# Side-chain replacements in a nanobody against a histidine phosphotransfer domain

The surface covered by this nanobody was mostly helical, with hydrophobic side chains, a stretch of small residues and a pair of acidic ones. It belonged to a histidine-containing phosphotransfer domain-containing protein from Colwelliaceae.

Target sequence: MSVETEQASHYLDLELLQGYLDSLGKAIVEQMFSLYSQQVEIYLHDIERAQVNDSLADWQEHCHKMKGAAASVGMCKLHGQLKLLEKTAASQQQKAVLLTELKLANGQAMLAFKDWLASH

Starting nanobody: DVQLVESGGGLVQPGGSLRLSCAASGFTDRIPLESWFRQAPGKEREFIGAILIASGMTYYADSEKGRFTISRDNSKNTLYLQMNSLRPEDTAVYYCAAIARKSSNSREVQKYWGQGTLVTVSS

Here is the predicted structure of the unmutated complex.
């Protein structure tokens, strides 16, 4: 296993994604990534609105939705981070910092997925 | 293990509609994805579409132009395929499939197939 493969496995559930690739083909896995990329922008905006409005219910709902989407496309590190975020007791102000970190983590997961997909 | 059972196939006239079901049982908590395939006589098995169970997102083969709709009732562990405007070319054995983890602590996955349900579209 190469260093690049081990770093990819940090962000991605490679056995799940290989299973998708083998079963559904590359075109469908590309659609999975494309639709995730579009949908996640909505989740992030909704989480941000929940933070601005100090709405615990909306924060939990939208983190839960993003968590499910991340799990579905094998973004295992991001999924783990969202599990913690969904249940956080953080203040409104701390949630702003957590959201910035979440946006960075999503970018890292998407880059890893794009790179994995390009090499398969 | 996971068991998949299709139902709802039968004879239907062109232009008609049919709803197929696929009931999943066993270790269904391990299933991230379910899908529909079909195999017409003399042809290779063809992907129709899939659903990601956690997100509910659906994906369809390019050849499907909105005549077929995939949905799932998670409380019943049942996958559906709604087929409208059926044509004789849709005559095939329809299969559901699942990708499931081998155990709750494993990243390894396995593919499971149902036995299939026959759909015949004929005037």
């Amino acid at each position: 296993m190469s260093v690049e493969t081990e770093q990819a496995s940090h962000y991605l559930d490679l056995e799940l994604l290989q299973g998708y690739l083998d079963s559904l083909g590359k075109a469908i896995v590309e659609q999975m990534f494309s639709l995730y990329s579009q949908q996640v922008e909505i989740y992030l905006h909704d989480i941000e609105r929940a933070q601005v409005n100090d709405s615990l219910a909306d924060w939990q709902e939208h983190c839960h939705k993003m968590k499910g989407a991340a799990a579905s496309v094998g973004m295992c590190k991001l999924h783990g981070q969202l599990k913690l975020l969904e249940k956080t007791a953080a203040s409104q102000q701390q949630k702003a910092v957590l959201l910035t970190e979440l946006k960075l983590a999503n970018g890292q997961a998407m880059l890893a997925f794009k790179d994995w997909l390009a090499s398969h | 293990d996971v068991q998949l059972v299709e139902s709802g196939g039968g004879l239907v006239q062109p232009g008609g509609s049919l709803r197929l079901s696929c009931a999943a049982s066993g270790f269904t908590d391990r299933i991230p994805l379910e899908s529909w395939f079909r195999q017409a006589p003399g042809k290779e098995r063809e992907f129709i579409g899939a659903i990601l169970i956690a997100s509910g997102m659906t994906y369809y083969a390019d050849s499907e132009k909105g005549r077929f709709t995939i949905s799932r009732d998670n409380s019943k562990n049942t996958l559906y395929l709604q087929m409208n405007s059926l044509r004789p070319e849709d005559t095939a054995v329809y299969y559901c499939a699942a990708i499931a983890r081998k155990s709750s602590n494993s990243r390894e996955v396995q593919k499971y197939w149902g036995q299939g349900t026959l759909v015949t579209v004929s005037s």

The structures and binding effects described here, however plausible, were computed rather than measured. Each mutant was compared with the parent sequence, meaning the best design up to that point. Replaced residues are always the nanobody's, and the residues they contact are the target's.

## R101->N

R101 in CDR3 formed a salt bridge with target D13, a loop residue. With R101->N, binding was expected to decrease relative to the parent sequence. Asparagine made no lasting contact, probably because it lacked arginine's charge and reach. Arginine was kept.

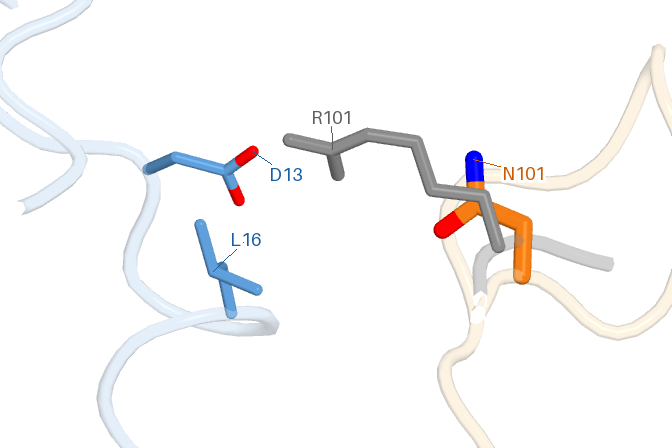
R101->N near target D13 and L16, with the old side chain gray, the new one orange and target residues blue. The close-ups each come from a single predicted structure, whose polar contacts are dashed; the discussion ignores those that don't recur across predictions.

## A54->T

A54 in CDR2 only grazed target G68 and S72. When introduced, A54->T had essentially no predicted effect on binding. Threonine settled against G68, a contact that apparently added little, and alanine stayed.

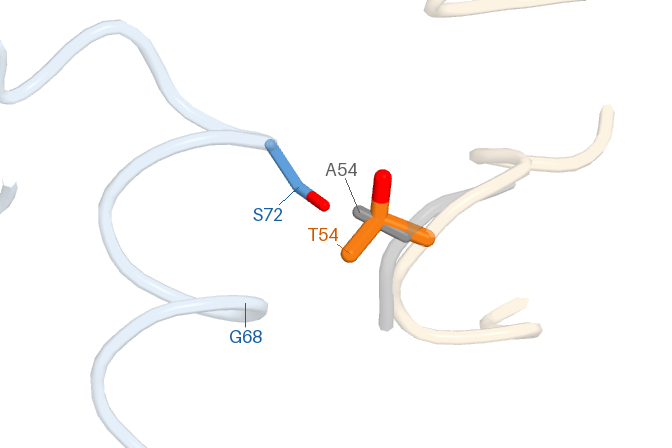
A54->T beside target G68 and S72.

## L52->D/Y59->R

In CDR2, L52 lay against target Y20 and S72, and Y59 against Q31, M32 and L35. For this mutant, predicted affinity fell sharply. It could not be placed reliably on the target, so its contacts were unknown. Burying charges on a largely hydrophobic patch was a likely cause, though neither replacement was tested alone.

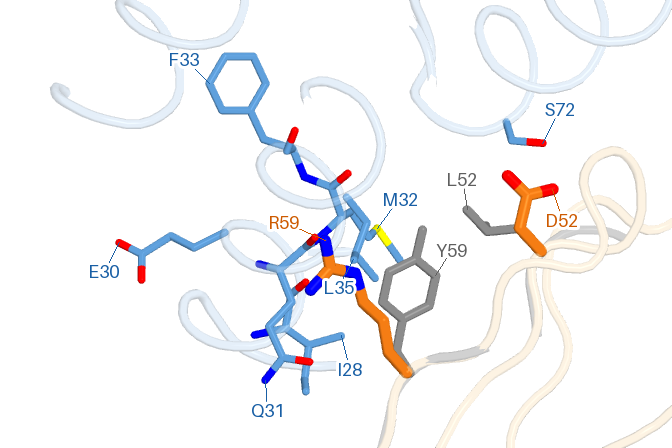
L52->D/Y59->R laid onto the parent's pose, near target Q31, M32, L35 and S72.

## M57->F/I99->T/S104->P

M57 in CDR2 touched target L35. In CDR3, I99 touched Y20, while S104 had no stable partner. Introducing all three replacements gave an improvement in modelled binding, and this mutant became the parent sequence.

F57 reached Q39 as well as L35, T99 met G19, and P104 made no steady contact. Elsewhere, nanobody P32, A54 and V109 gained contacts with target Y20, S72 and E15, respectively, while nanobody E108 lost a backbone hydrogen bond to E15. The aromatic ring may have covered the helix better, but the credit belonged to the set.

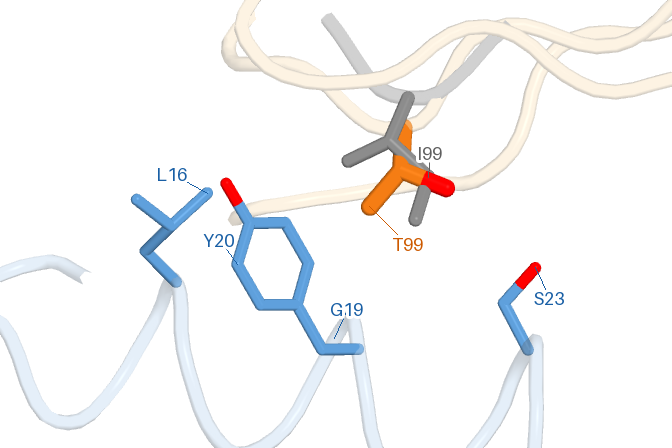
I99->T among target L16, G19, Y20 and S23.

## T99->I/R107->P/V109->I

Within CDR3, T99 contacted target G19, R107 brushed E15, and V109 rested on E15 and L16. The computed outcome was no appreciable change, and the parent sequence stood. I99 met Y20 and S23, while P107 and I109 kept their predecessors' contacts. These positions seemed to allow some variety in shape.

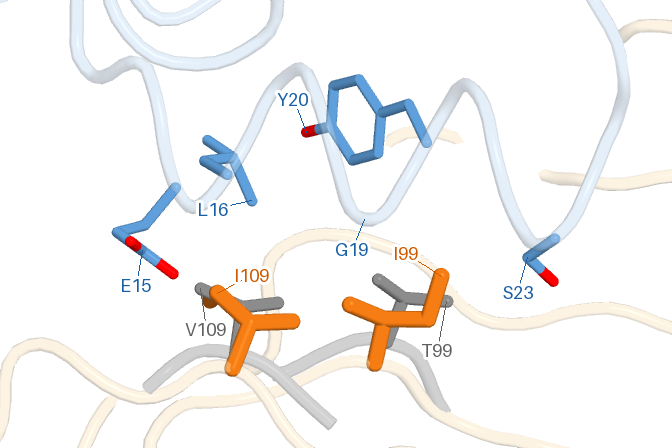
T99->I/V109->I near target E15, L16, Y20 and S23.

## A54->G

A54 now sat against target G68 and S72. Replacing it with glycine seemed not to matter for predicted binding. G54 only skimmed G68, A69 and S72, while nanobody S55 gained contact with A69. Alanine was retained, although this result and the threonine mutant suggested that its side chain contributed little.

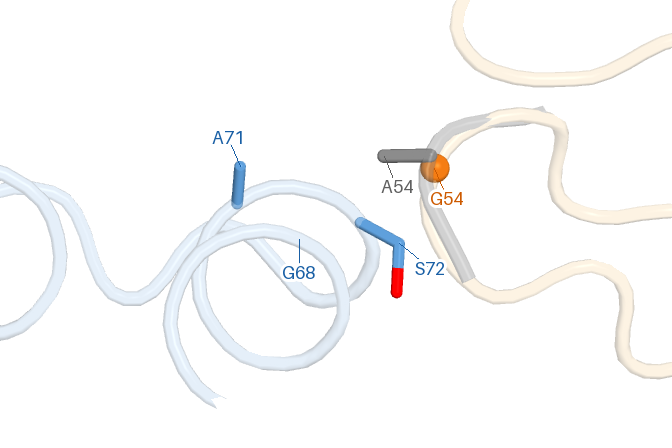
A54->G beside target G68, A71 and S72.

## S55->L/Y59->L

In CDR2, S55 lightly touched target G68, A69 and S72, and Y59 covered I28, Q31, M32 and L35. With both leucines in place, binding was expected to increase, and the pair was carried forward.

L55 contacted Y43 and A69, and L59 kept I28, Q31 and M32, while nanobody A54 lost its contacts with G68 and S72. Either leucine might have suited its hydrophobic neighbours, and this mutant alone could not separate them.

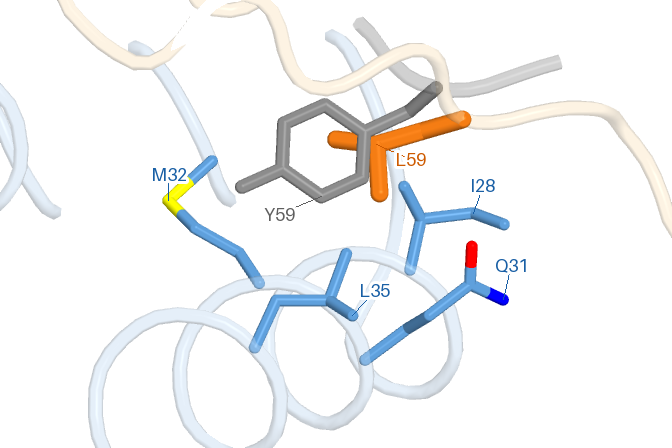
Y59->L against target I28, Q31, M32 and L35.

## P32->Y

P32 in CDR1 rested on target L16. Once introduced, P32->Y impaired modelled binding. Tyrosine kept L16 and added A71 and S72, but nanobody L52 lost Y20 and S72, and nanobody T99 lost G19. The large ring may have won its contacts by displacing others.

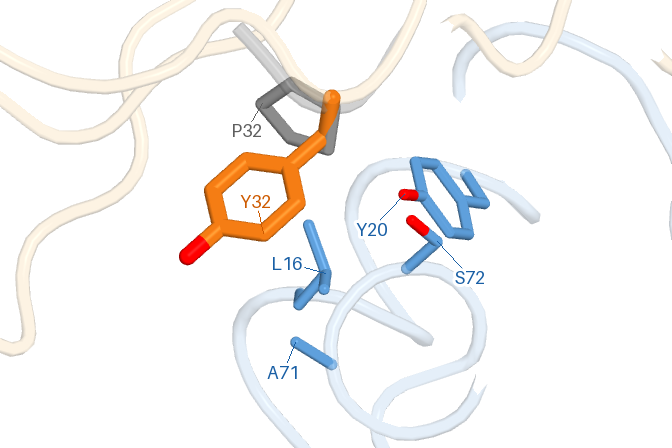
P32->Y among target L16, Y20, A71 and S72.

## R101->N in the later parent sequence

R101 still formed its salt bridge with target D13. For the asparagine mutant, predicted affinity fell far below that of the parent sequence. N101 hydrogen-bonded to D13, and nanobody L52 lost Y20 and S72, although nanobody P32, A54 and L55 gained contacts. A neutral hydrogen bond was apparently a poor substitute for the charge pair.

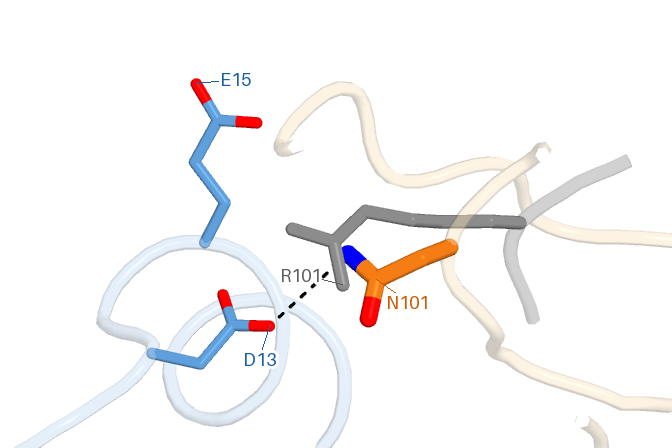
R101->N near target D13 and E15.

## P32->I/R101->H

P32 touched target L16, and R101 paired with D13. Replacing both brought a decline in computed binding. I32 shifted to S72, H101 found no stable partner, and nanobody L33 and L52 lost contacts. Losing the salt bridge was a plausible cause, since histidine is short and mostly neutral, but isoleucine may have shared the blame.

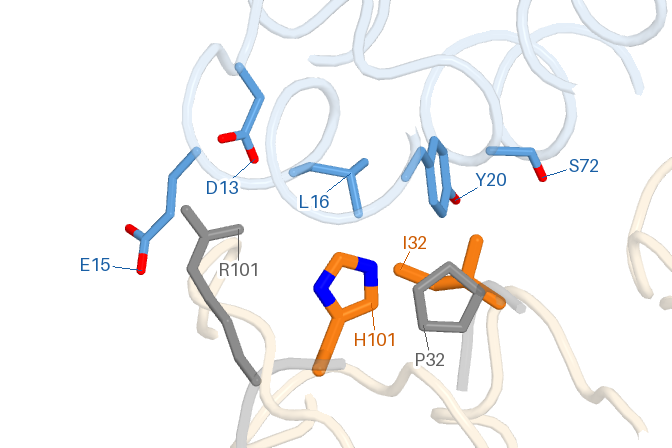
P32->I/R101->H near target D13, L16 and S72.

## V109->K/K111->H

In CDR3, V109 lay on target E15 and L16, while K111 leaned against S23 and hydrogen-bonded to it. The predicted outcome for binding was a large loss. K109 merely grazed E15 and G19, H111 made no lasting contact, and nanobody L52 lost Y20 and S72. A new salt bridge from nanobody R107 to E15 apparently could not compensate.

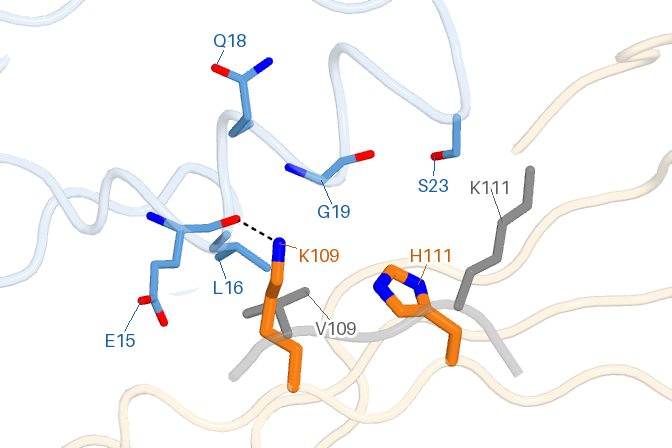
V109->K/K111->H near target E15, L16, G19 and S23.

## L55->S

L55 contacted target Y43 and A69. Returning it to serine seemed to help predicted binding, and this mutant became the parent sequence. S55 kept A69 and hydrogen-bonded to S72. Nanobody A54 regained G68 and S72, and nanobody F57 reached Y36.

A small polar side chain probably let CDR2 sit closer to these small target residues. The reversion also pointed to Y59->L as the useful half of the earlier leucine pair.

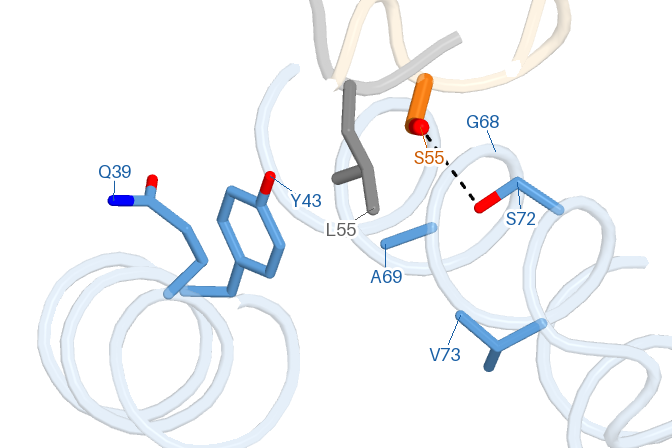
L55->S near target Y43, G68, A69 and S72.

## L52->S

L52 nestled among target Y20, M32 and S72. With serine there, binding was expected to decrease greatly, and no dependable bound arrangement emerged. This single replacement suggested that the site needed hydrophobic bulk, which serine could not supply.

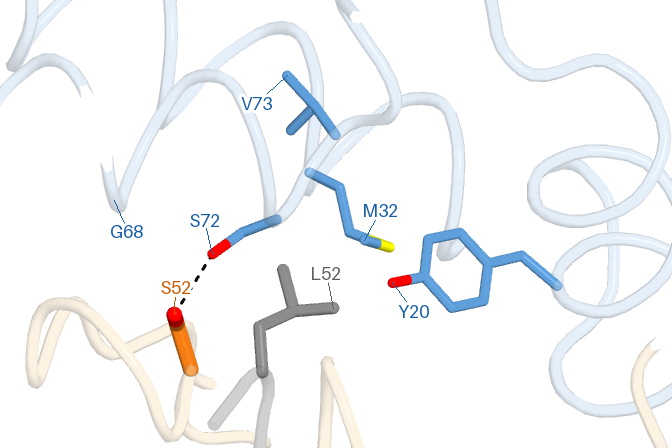
L52->S among target Y20, M32, S72 and V73.

## L52->R/F57->L/R101->K

L52 touched target Y20, M32 and S72, F57 spanned L35, Y36, Q39 and A69, and R101 now bridged both D13 and E15. Introduced together, these replacements severely impaired modelled binding. The nanobody's position was too uncertain to assign contacts. A charge at position 52 was a reasonable suspect, but its effect was not isolated.

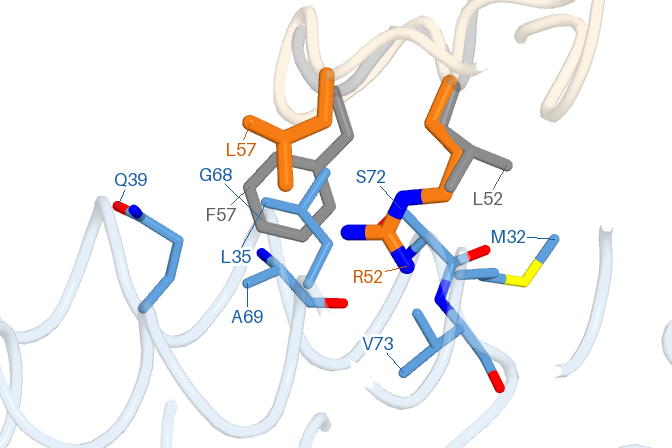
L52->R/F57->L laid onto the parent's pose, near target M32, L35, Q39 and S72.

## L52->P/K111->D

L52 lay against target Y20, M32 and S72, and K111 hydrogen-bonded to S23. For this mutant, computed affinity fell. P52 only brushed M32 and S72, and D111 scarcely reached S23. Both shorter side chains probably left gaps that new contacts, including a backbone hydrogen bond between nanobody A54 and target A69, did not offset.

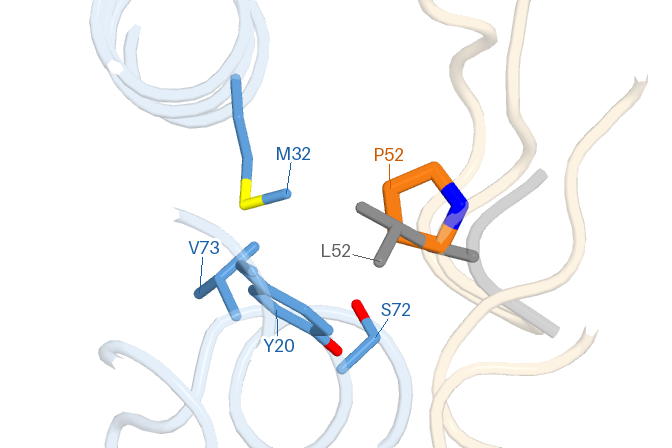
L52->P among target Y20, M32, S72 and V73.

## L52->M/L59->V/R107->K

L52 contacted target Y20, M32 and S72, L59 covered I28, Q31 and M32, and R107 grazed E15. Introducing these replacements gave no real shift in predicted binding, so the parent sequence stood. M52 kept M32 and S72, V59 and K107 preserved the earlier contacts, and nanobody T99 picked up Y20. Conserving each side chain's chemical character seemed sufficient.

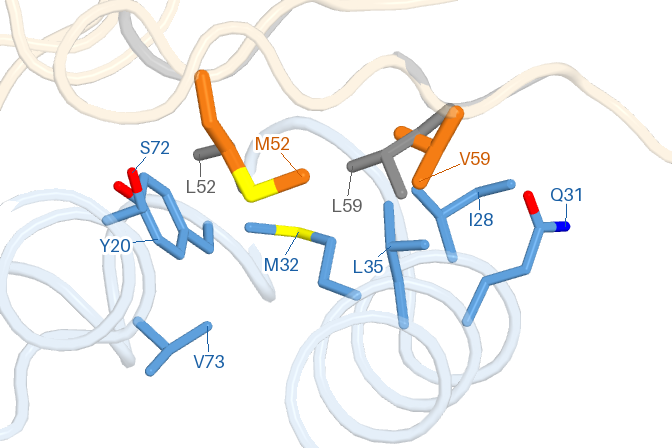
L52->M/L59->V near target Y20, I28, Q31, M32 and S72.

## The resulting design and its interface

The best design was the L55->S mutant, which differed from the start by M57->F/Y59->L/I99->T/S104->P. It was predicted to bind far better than the starting nanobody, with a confidently modelled interface.

Final sequence: DVQLVESGGGLVQPGGSLRLSCAASGFTDRIPLESWFRQAPGKEREFIGAILIASGFTLYADSEKGRFTISRDNSKNTLYLQMNSLRPEDTAVYYCAATARKSPNSREVQKYWGQGTLVTVSS

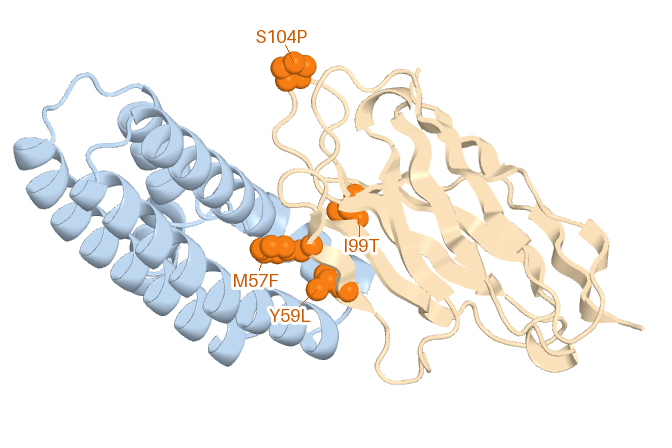
The whole final complex, with the target pale blue, the nanobody pale orange and side chains that differ from the start as orange spheres.

The predictions favored a hydrophobic centre in CDR2: leucine or perhaps methionine at 52 against target M32 and S72, and leucine or perhaps valine at 59 against I28, Q31 and M32. Phenylalanine at 57 covered L35, Y36 and Q39, though its benefit was never isolated. Nanobody L33 and framework F47, both left unchanged, extended this patch over target L24.

Around that centre, the predictions favored serine over leucine at 55, compact proline at 32, and arginine at 101 facing target D13 and E15. They also supported keeping nanobody V109 on L16 and K111 at S23, while positions 54 and 107 tolerated the replacements tried. The choices to avoid were polar or charged residues at 52, a bulky ring at 32, and loss of the positive charge at 101.